# A minibinder against the phage-derived Gp49-like protein DUF891

Our target was the phage-derived Gp49-like protein DUF891 from Bacillus, or possibly one domain of it: MGKARITQYPNLVFVESVLEMLNAPSKEVKRKVSESLFLLNAHGTNNDYLQGRIEKTHRDRIWEMKFKDKSKTEWRILFKKISSKTNPPQYVLLHMFRKTTKPITKRDLDTAERVAKREGF

Our starting design was this 70-residue minibinder: GKELMIAILIIWQEAVSDPEIREEARRIFYDDSISNEEEGEKLIKYYKKHPDAFGIEVDGEELKKKVFSV

Here is the predicted structure of the unmutated complex.
């Protein structure tokens, strides 16, 4: 399993399984994803720009990023917030999926945690 | 492959420092008149014009091959 980074987004790391899903949604959702990832890199999780679009889950440092289109199709990206006294925060995008139930299933949260552990986060 | 490079290009559209290259990418990404398939094809063509503009770093030789094999 590999990871990708983009030089201009130094705070984001993308695992392969997320990359495999990013082109799956509608144009509307893809644009919202692009905008939200820009804002996450630029401002982190503690900012007004992402209010209502991100939320901390009950799992250790696992957050969800939320997307909805006009047809009411919902998507989520689960990411982990990694920070230390010596390094700026990094956000590892772990698991992207179409949300079909309310709330997010244990299976999706377990998948994100498993990916994080496997990749050393 | 194409899908992984397209994914990176989707993420990236605001990040290009060169304003002309950025505006070309935005015209493709926000064009409501083309399909997702056409959008992806145009994004790949645009990447090939400016491969050094994107600053893409991939960790893992298999993923690196998949991403840059376009």
């Amino acid at each position: 399993m590999g990871k990708a980074r983009i030089t201009q987004y130094p705070n984001l790391v993308f695992v392969e399984s997320v990359l495999e899903m990013l082109n799956a949604p509608s144009k509307e959702v893809k644009r919202k994803v692009s905008e939200s990832l820009f804002l996450l890199n630029a401002h982190g999780t503690n900012n007004d720009y992402l209010q209502g679009r991100i939320e901390k889950t009950h799992r250790d440092r696992i957050w969800e990023m939320k997307f909805k289109d006009k047809s009411k199709t919902e998507w989520r990206i689960l990411f982990k917030k990694i920070s230390s006294k010596t390094n700026p925060p990094q956000y590892v995008l772990l698991h992207m999926f179409r949300k079909t139930t309310k709330p997010i299933t244990k299976r999706d949260l377990d998948t994100a945690e498993r990916v994080a552990k496997r990749e050393g986060f | 492959g194409k899908e992984l490079m397209i994914a990176i290009l989707i993420i990236w559209q605001e990040a290009v420092s060169d304003p002309e290259i950025r505006e070309e990418a935005r015209r493709i990404f926000y064009d409501d008149s083309i399909s997702n398939e056409e959008e992806g094809e145009k994004l790949i063509k645009y990447y090939k014009k400016h491969p050094d503009a994107f600053g893409i770093e991939v960790d893992g030789e298999e993923l690196k091959k998949k991403v840059f094999s376009v």

The site combined a target strand carrying Ala4 and Ile6 with helices bearing nonpolar Leu19, Leu22, Leu37 and Phe38, beside a basic patch of Lys27, Lys30 and Arg31. The binder laid helix 1 across the nonpolar residues, paired its own strand with the target's, and met the basic patch with helices 2 and 3 and the loop between them. All structures and binding effects here were predicted rather than measured, and they could be mistaken.

## The strand edge and the basic patch

Trial 1 made two substitutions, Gly55Ser and Glu57His, and with them the binder was predicted to hold the target about as before. Binder Ser55, just ahead of the strand, added packing and a hydrogen bond to target Thr7, while His57 gave up glutamate's hydrogen bond to that same threonine. The backbone pairing survived, and gain and loss may have cancelled. The start remained the running best.

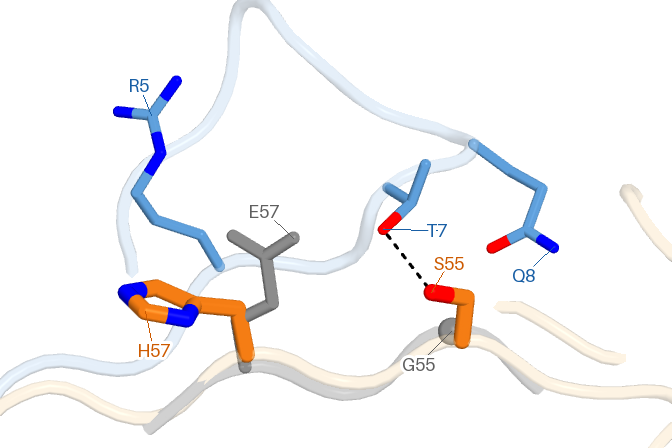
Gly55Ser and Glu57His near target Arg5, Thr7 and Gln8, with old side chains gray, new ones orange and target residues blue. In every panel, a dashed line is a polar contact in that particular model; the text follows the consensus of the predictions, so the two can differ.

Following Phe29Met in trial 2, the complex showed essentially unchanged predicted binding. In binder helix 2, phenylalanine had rested against target Lys30, Arg31 and Ser34, whereas methionine kept only the backbone hydrogen bond to Arg31. The ring's packing apparently counted for little, and the substitution was not kept.

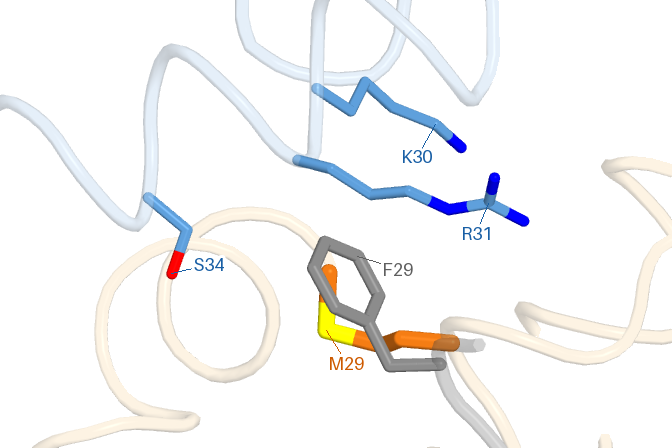
Phe29Met beside target Lys30, Arg31 and Ser34.

When trial 3 introduced Ile8Leu and Glu39Met, predicted binding improved greatly. In binder helix 1, residue 8 moved from target Ile6 to Ala4 and Leu19, spanning strand and helix. In helix 3, Met39 replaced salt bridges to target Lys27 and Lys30 with packing, a reminder that lysine has a long hydrocarbon stem beneath its charge. Either substitution could have been responsible, and both entered the new running best.

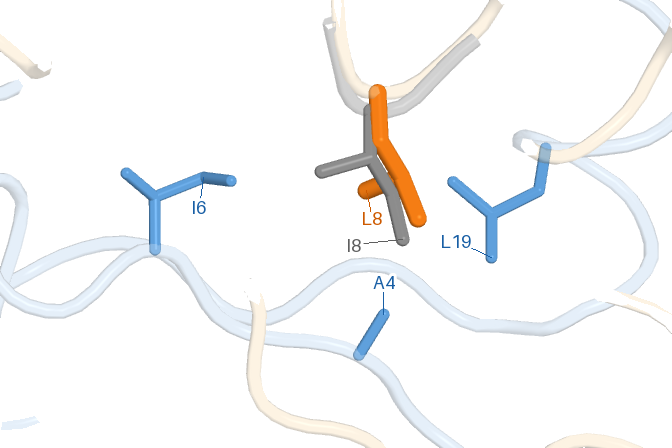
Ile8Leu among target Ala4, Ile6 and Leu19.

Trial 4, Ser17Pro with Phe29Met, gave a binder computed to be far looser than the running best. Binder loop residue 17 lost its faint contact with target Gln8, and Met29 only grazed target Lys27 and Lys30, without the bond to Arg31. Proline may have constrained the loop, but Phe29Met had been tested alone only in the starting design, so the cause stayed uncertain. The pair was dropped.

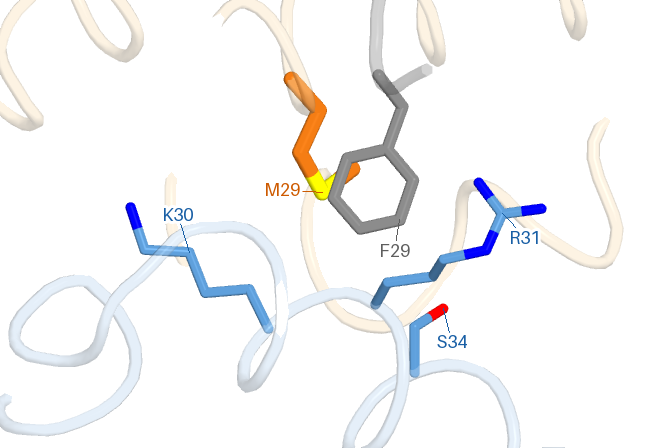
Phe29Met with target Lys30, Arg31 and Ser34.

## The middle of helix 1 and the polar flanks

With Ile10Glu in trial 5, the binder was expected to bind far less avidly. Isoleucine, in helix 1, had nestled against target Leu22 and Lys30. The variant could not be placed reliably on the target, so we had no new contacts to read. Burying a charge beside leucine was plausibly costly, even with a lysine nearby, and isoleucine stayed.

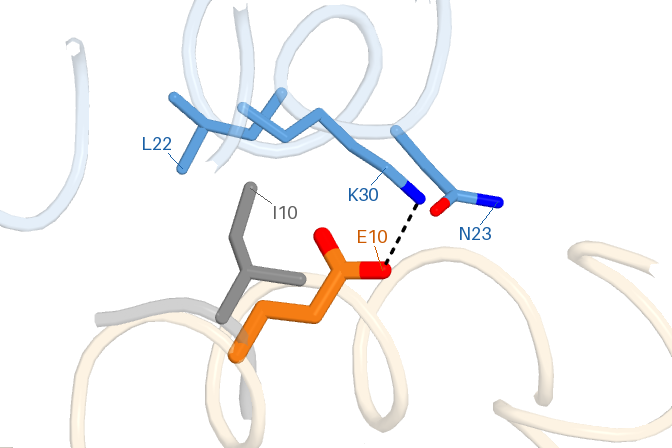
Ile10Glu with target Leu22, Asn23 and Lys30.

After Asp31Ser and Ile56Val in trial 6, modelled binding was severely impaired. Binder loop residue 31 kept its backbone hydrogen bond to target Lys27, and strand residue 56 hardly reached the target in either form. Elsewhere, hydrogen bonds to target Arg31 and Glu35 disappeared, as did binder Met39's contact with target Lys30. Contacts at the substituted positions did not explain the drop, and neither change was kept.

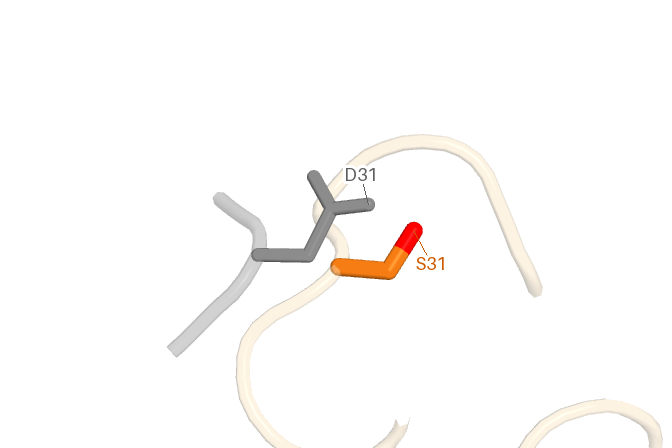
Asp31Ser, with no target residue near enough to draw.

Once trial 7 put Glu57Tyr into the binder's strand, predicted binding weakened sharply. Tyrosine preserved the backbone pairing with target Arg5 and still leaned on Thr7, but lost the hydrogen bond to it. Histidine had lost that bond in trial 1 without a net penalty, though with Ser55 supplying another. The missing bond or the larger ring may have mattered here, and glutamate remained.

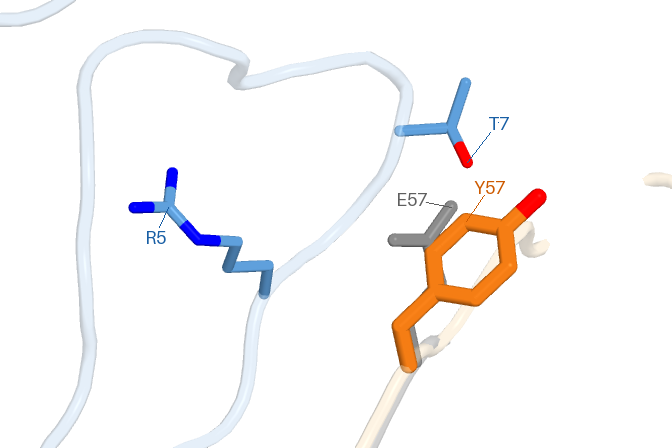
Glu57Tyr next to target Arg5 and Thr7.

Trial 8, Asn36Asp, left the binder looser than the running best in the prediction. In helix 3, asparagine had hydrogen-bonded to target Lys30 and the backbone of Pro25. Aspartate made a salt bridge with the lysine but lost the backbone bond, having no side-chain hydrogen to donate to a carbonyl. That donor seemed worth more than the charge, and asparagine was retained.

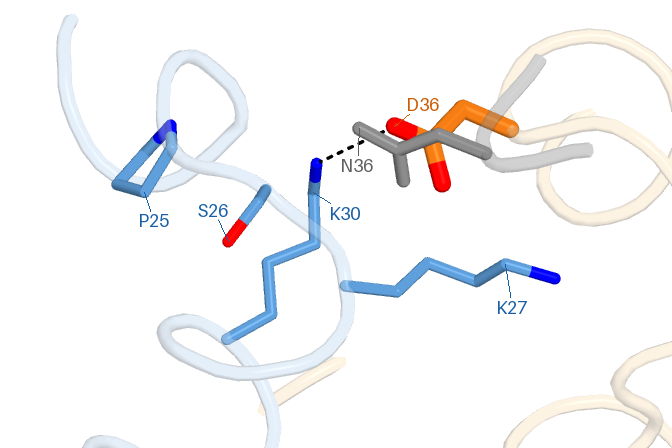
Asn36Asp beside target Pro25, Ser26, Lys27 and Lys30.

With Ile10Gln in trial 9, the modelled binder held the target far less avidly. Glutamine found no stable contact to replace isoleucine's with target Leu22 and Lys30. The binder shifted, and its Ala7 and Ile11 came away from target Leu19 and Leu37, respectively. Because glutamine is neutral, charge alone could not explain both results at this position, which appeared to prefer a nonpolar side chain. Isoleucine again stayed.

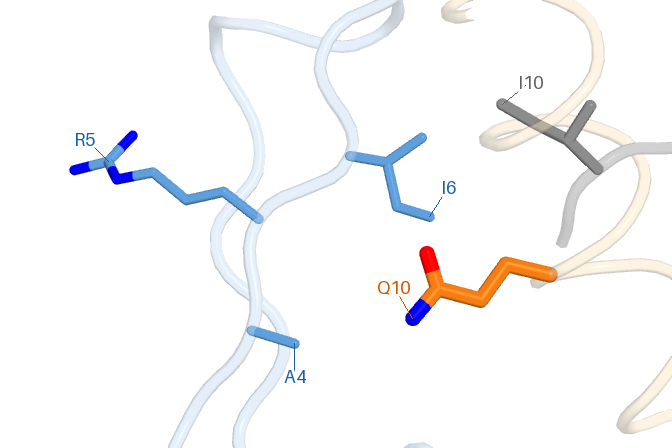
Ile10Gln, with the old binder laid onto the new pose and target Ala4, Arg5 and Ile6 drawn.

## Along helix 1

Following Trp12Ala in trial 10, the complex showed improved predicted binding. In the running best, this tryptophan had merely brushed target Tyr9 and Ser34, while alanine settled against Ile6. Binder Glu3 also gained a backbone hydrogen bond to target Asn23, although binder Ile10 lost touch with target Leu22. Removing poorly used bulk may have let the helix seat better, and Ala12 was carried forward.

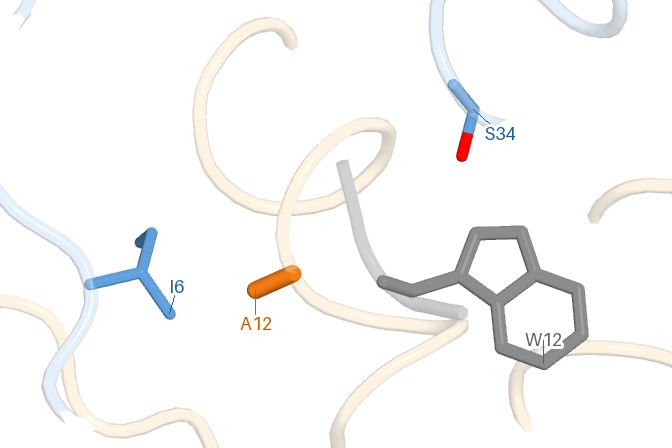
Trp12Ala with target Ile6 and Ser34.

When Leu4Arg and Asp59Leu were introduced in trial 11, computed binding stayed about the same. Binder Arg4 preserved leucine's packing against target Leu19 and Glu20 and added salt bridges to Glu16 and Glu20. In the binder's strand, Leu59 maintained the backbone pairing with target Lys3. Surface salt bridges compete with water, which may explain the lack of gain. Neither substitution was adopted.

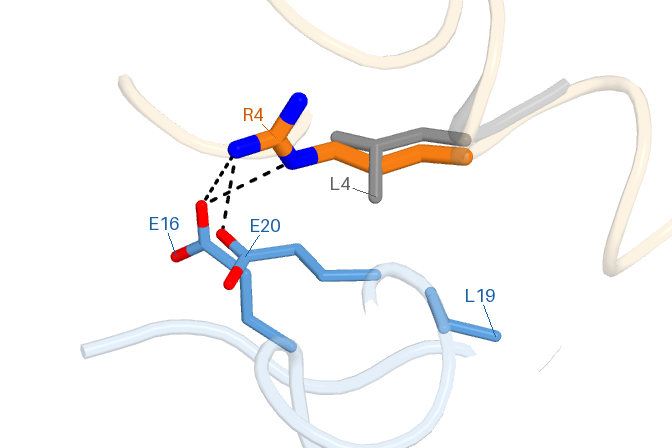
Leu4Arg near target Glu16, Leu19 and Glu20.

Trial 12, Glu14Pro with Phe29Met, gave a binder predicted to be tighter than the running best. Near the end of helix 1, proline touched target Ser34 as well as Phe38, which glutamate had already reached. Binder Met29 kept just its backbone bond to target Arg31. Methionine's earlier showing pointed toward proline as the source of the gain, but proline was never tested alone. Both went forward.

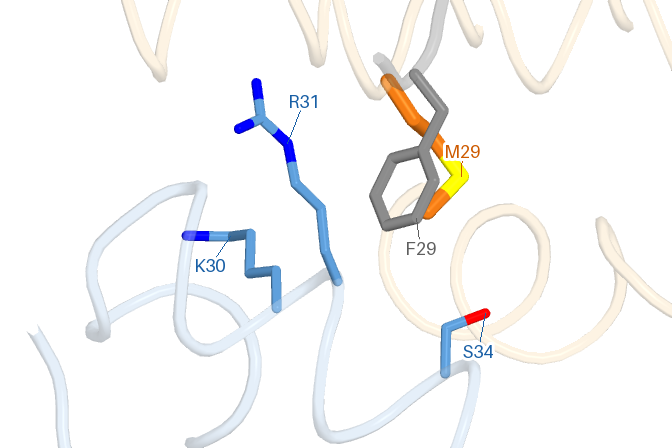
Phe29Met alongside target Lys30, Arg31 and Ser34.

With Ala7Met and Pro14Phe in trial 13, the binder was predicted to grip far less firmly. Binder Ala7 had fitted against target Leu19 and Leu22, whereas methionine reached Val33 instead, and binder Ile11 came off target Leu22. The new phenylalanine added target Glu35 to proline's contacts. Extra bulk at either position may have disturbed the helix's fit, and both were discarded.

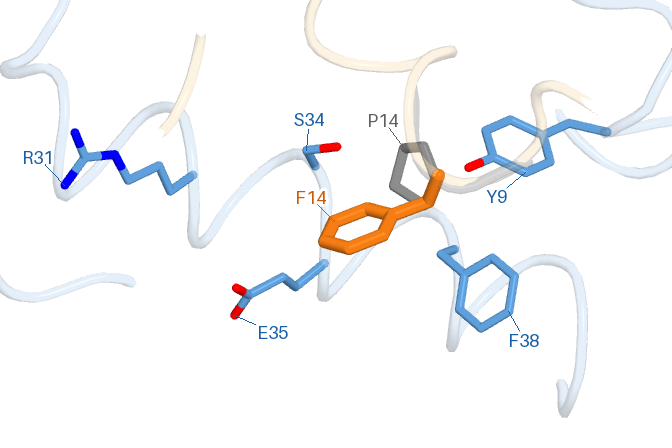
Pro14Phe among target Tyr9, Arg31, Ser34, Glu35 and Phe38.

Following Leu8Trp and Val58Asp in trial 14, the complex showed greatly impaired computed binding. Binder Leu8 had by now spanned target Ala4, Ile6 and Leu19, but tryptophan retained only Ile6, and the binder moved. In its strand, Asp58 lost valine's glancing contacts with target Lys3 and Ala4. An oversized ring, the new charge or both could have been responsible, and neither was kept.

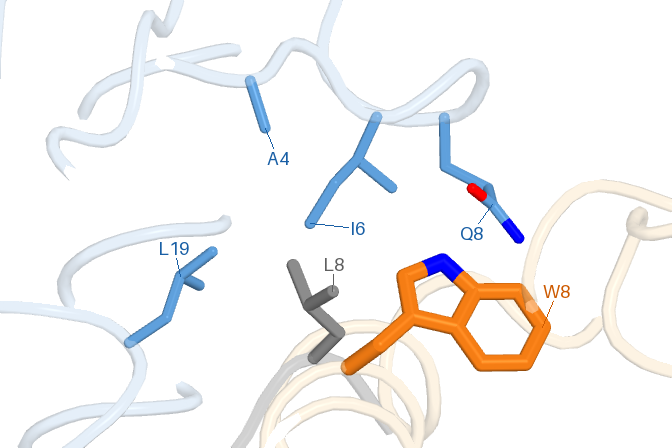
Leu8Trp near target Ala4, Ile6, Gln8 and Leu19.

## The rim and the center

When trial 15 placed Leu63Tyr in binder helix 4, binding was expected to stay about the same. Tyrosine lay against target Gly2, Lys3 and Glu16, just as leucine had. This edge apparently had room for a ring without rewarding it, so leucine remained.

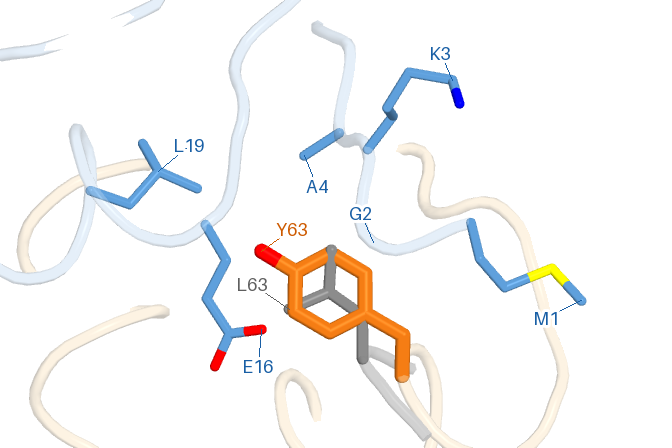
Leu63Tyr with nearby target residues, including Gly2, Lys3 and Glu16.

Trial 16, Leu8His with Asn36Gln, produced a binder modelled as far looser than the running best. Binder His8 kept target Ala4 and Leu19 but lost Ile6. Binder Gln36, one methylene longer than asparagine, still touched target Lys27 but lost the hydrogen bonds to Pro25 and Lys30. A polar ring in a nonpolar spot and a displaced amide were both plausible causes, and the pair was set aside.

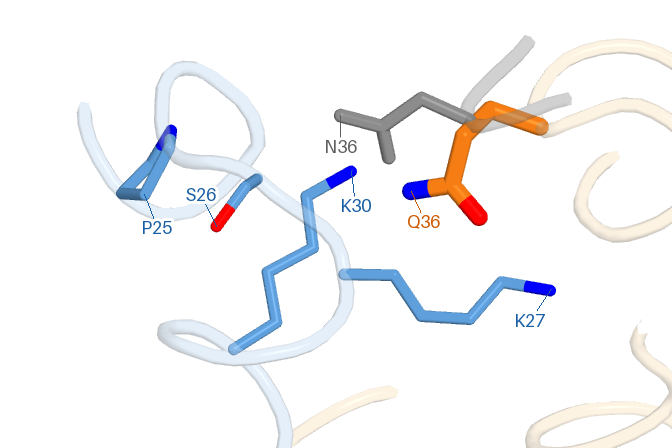
Asn36Gln beside target Pro25, Ser26, Lys27 and Lys30.

With Glu3Leu in trial 17, the binder was predicted to bind much as before. Early in helix 1, both residues rested on target Asn23 and made a backbone hydrogen bond to it. The charge therefore seemed dispensable, and the running best stood.

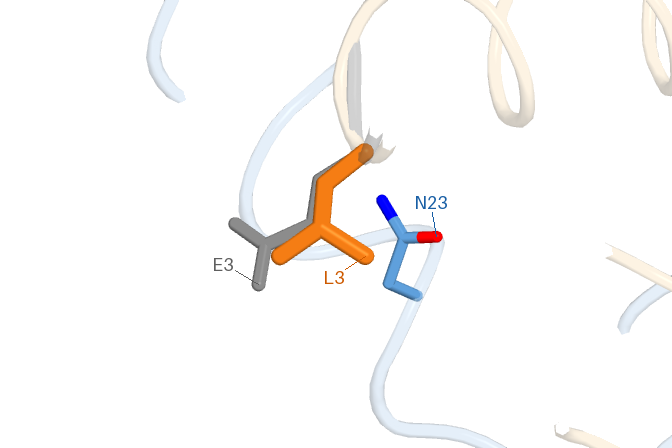
Glu3Leu next to target Asn23.

Following Ile10His and Pro14Tyr in trial 18, the complex showed impaired predicted binding. Binder His10 added hydrogen bonds to target Ser34 and the Lys30 backbone, and binder Tyr14 reached target Glu35. Meanwhile, target Arg31 lost its hydrogen bond with binder Met29 and its salt bridge with binder Asp32. The new contacts may not have repaid those losses or the cost of burying polar groups, and neither substitution was kept.

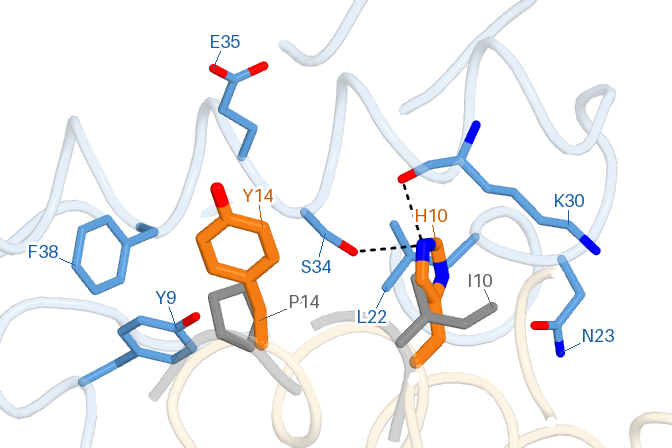
Ile10His and Pro14Tyr with target residues including Leu22, Lys30, Ser34, Glu35 and Phe38.

## The whole interface

The best design overall came from trial 12. It carried Ile8Leu, Trp12Ala, Glu14Pro, Phe29Met and Glu39Met, had a confidently modelled interface, and ranked far above the start in predicted binding.

Its sequence was: GKELMIALLIIAQPAVSDPEIREEARRIMYDDSISNEEMGEKLIKYYKKHPDAFGIEVDGEELKKKVFSV

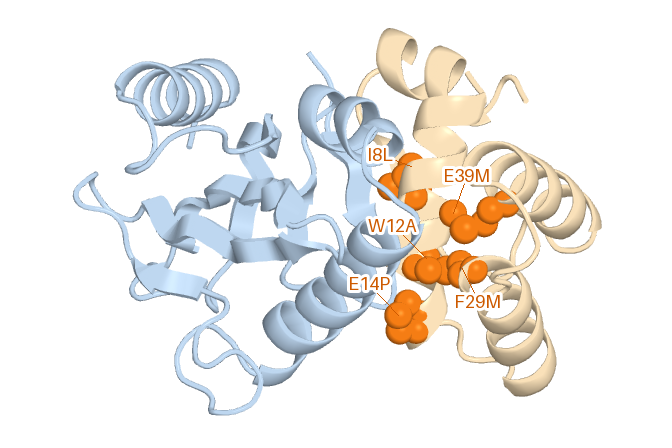
The final complex, with the target pale blue, the binder pale orange and side chains that differ from the start as orange spheres.

So what did this target want? The predictions favored a closely fitting nonpolar face on binder helix 1. Leu8 spanned target Ala4, Ile6 and Leu19, while binder Ile10 lay against target Lys30. Binder Ile11, never varied, met target Tyr9, Phe14, Leu22 and Leu37. Compact residues surrounded them: alanine at binder positions 7 and 12 and proline at 14, though the evidence for 7, 8 and 14 came only from paired substitutions.

On the flanks, the favored design used Asn36 to bond with the backbone of target Pro25, Met39 to lie along target Lys27 and Lys30, and Asp32 to pair with target Arg31. Its strand kept the backbone pairing, with Glu57 hydrogen-bonded to target Thr7. Binder positions 3, 4, 59 and 63 tolerated the alternatives tried.

The predictions argued against polar side chains at binder position 10, aspartate at 36 and tyrosine at 57, and less certainly against rings at 8, extra bulk at 7 and aromatics at 14. Overall, they favored snug nonpolar packing and well-placed hydrogen bonds over additional salt bridges.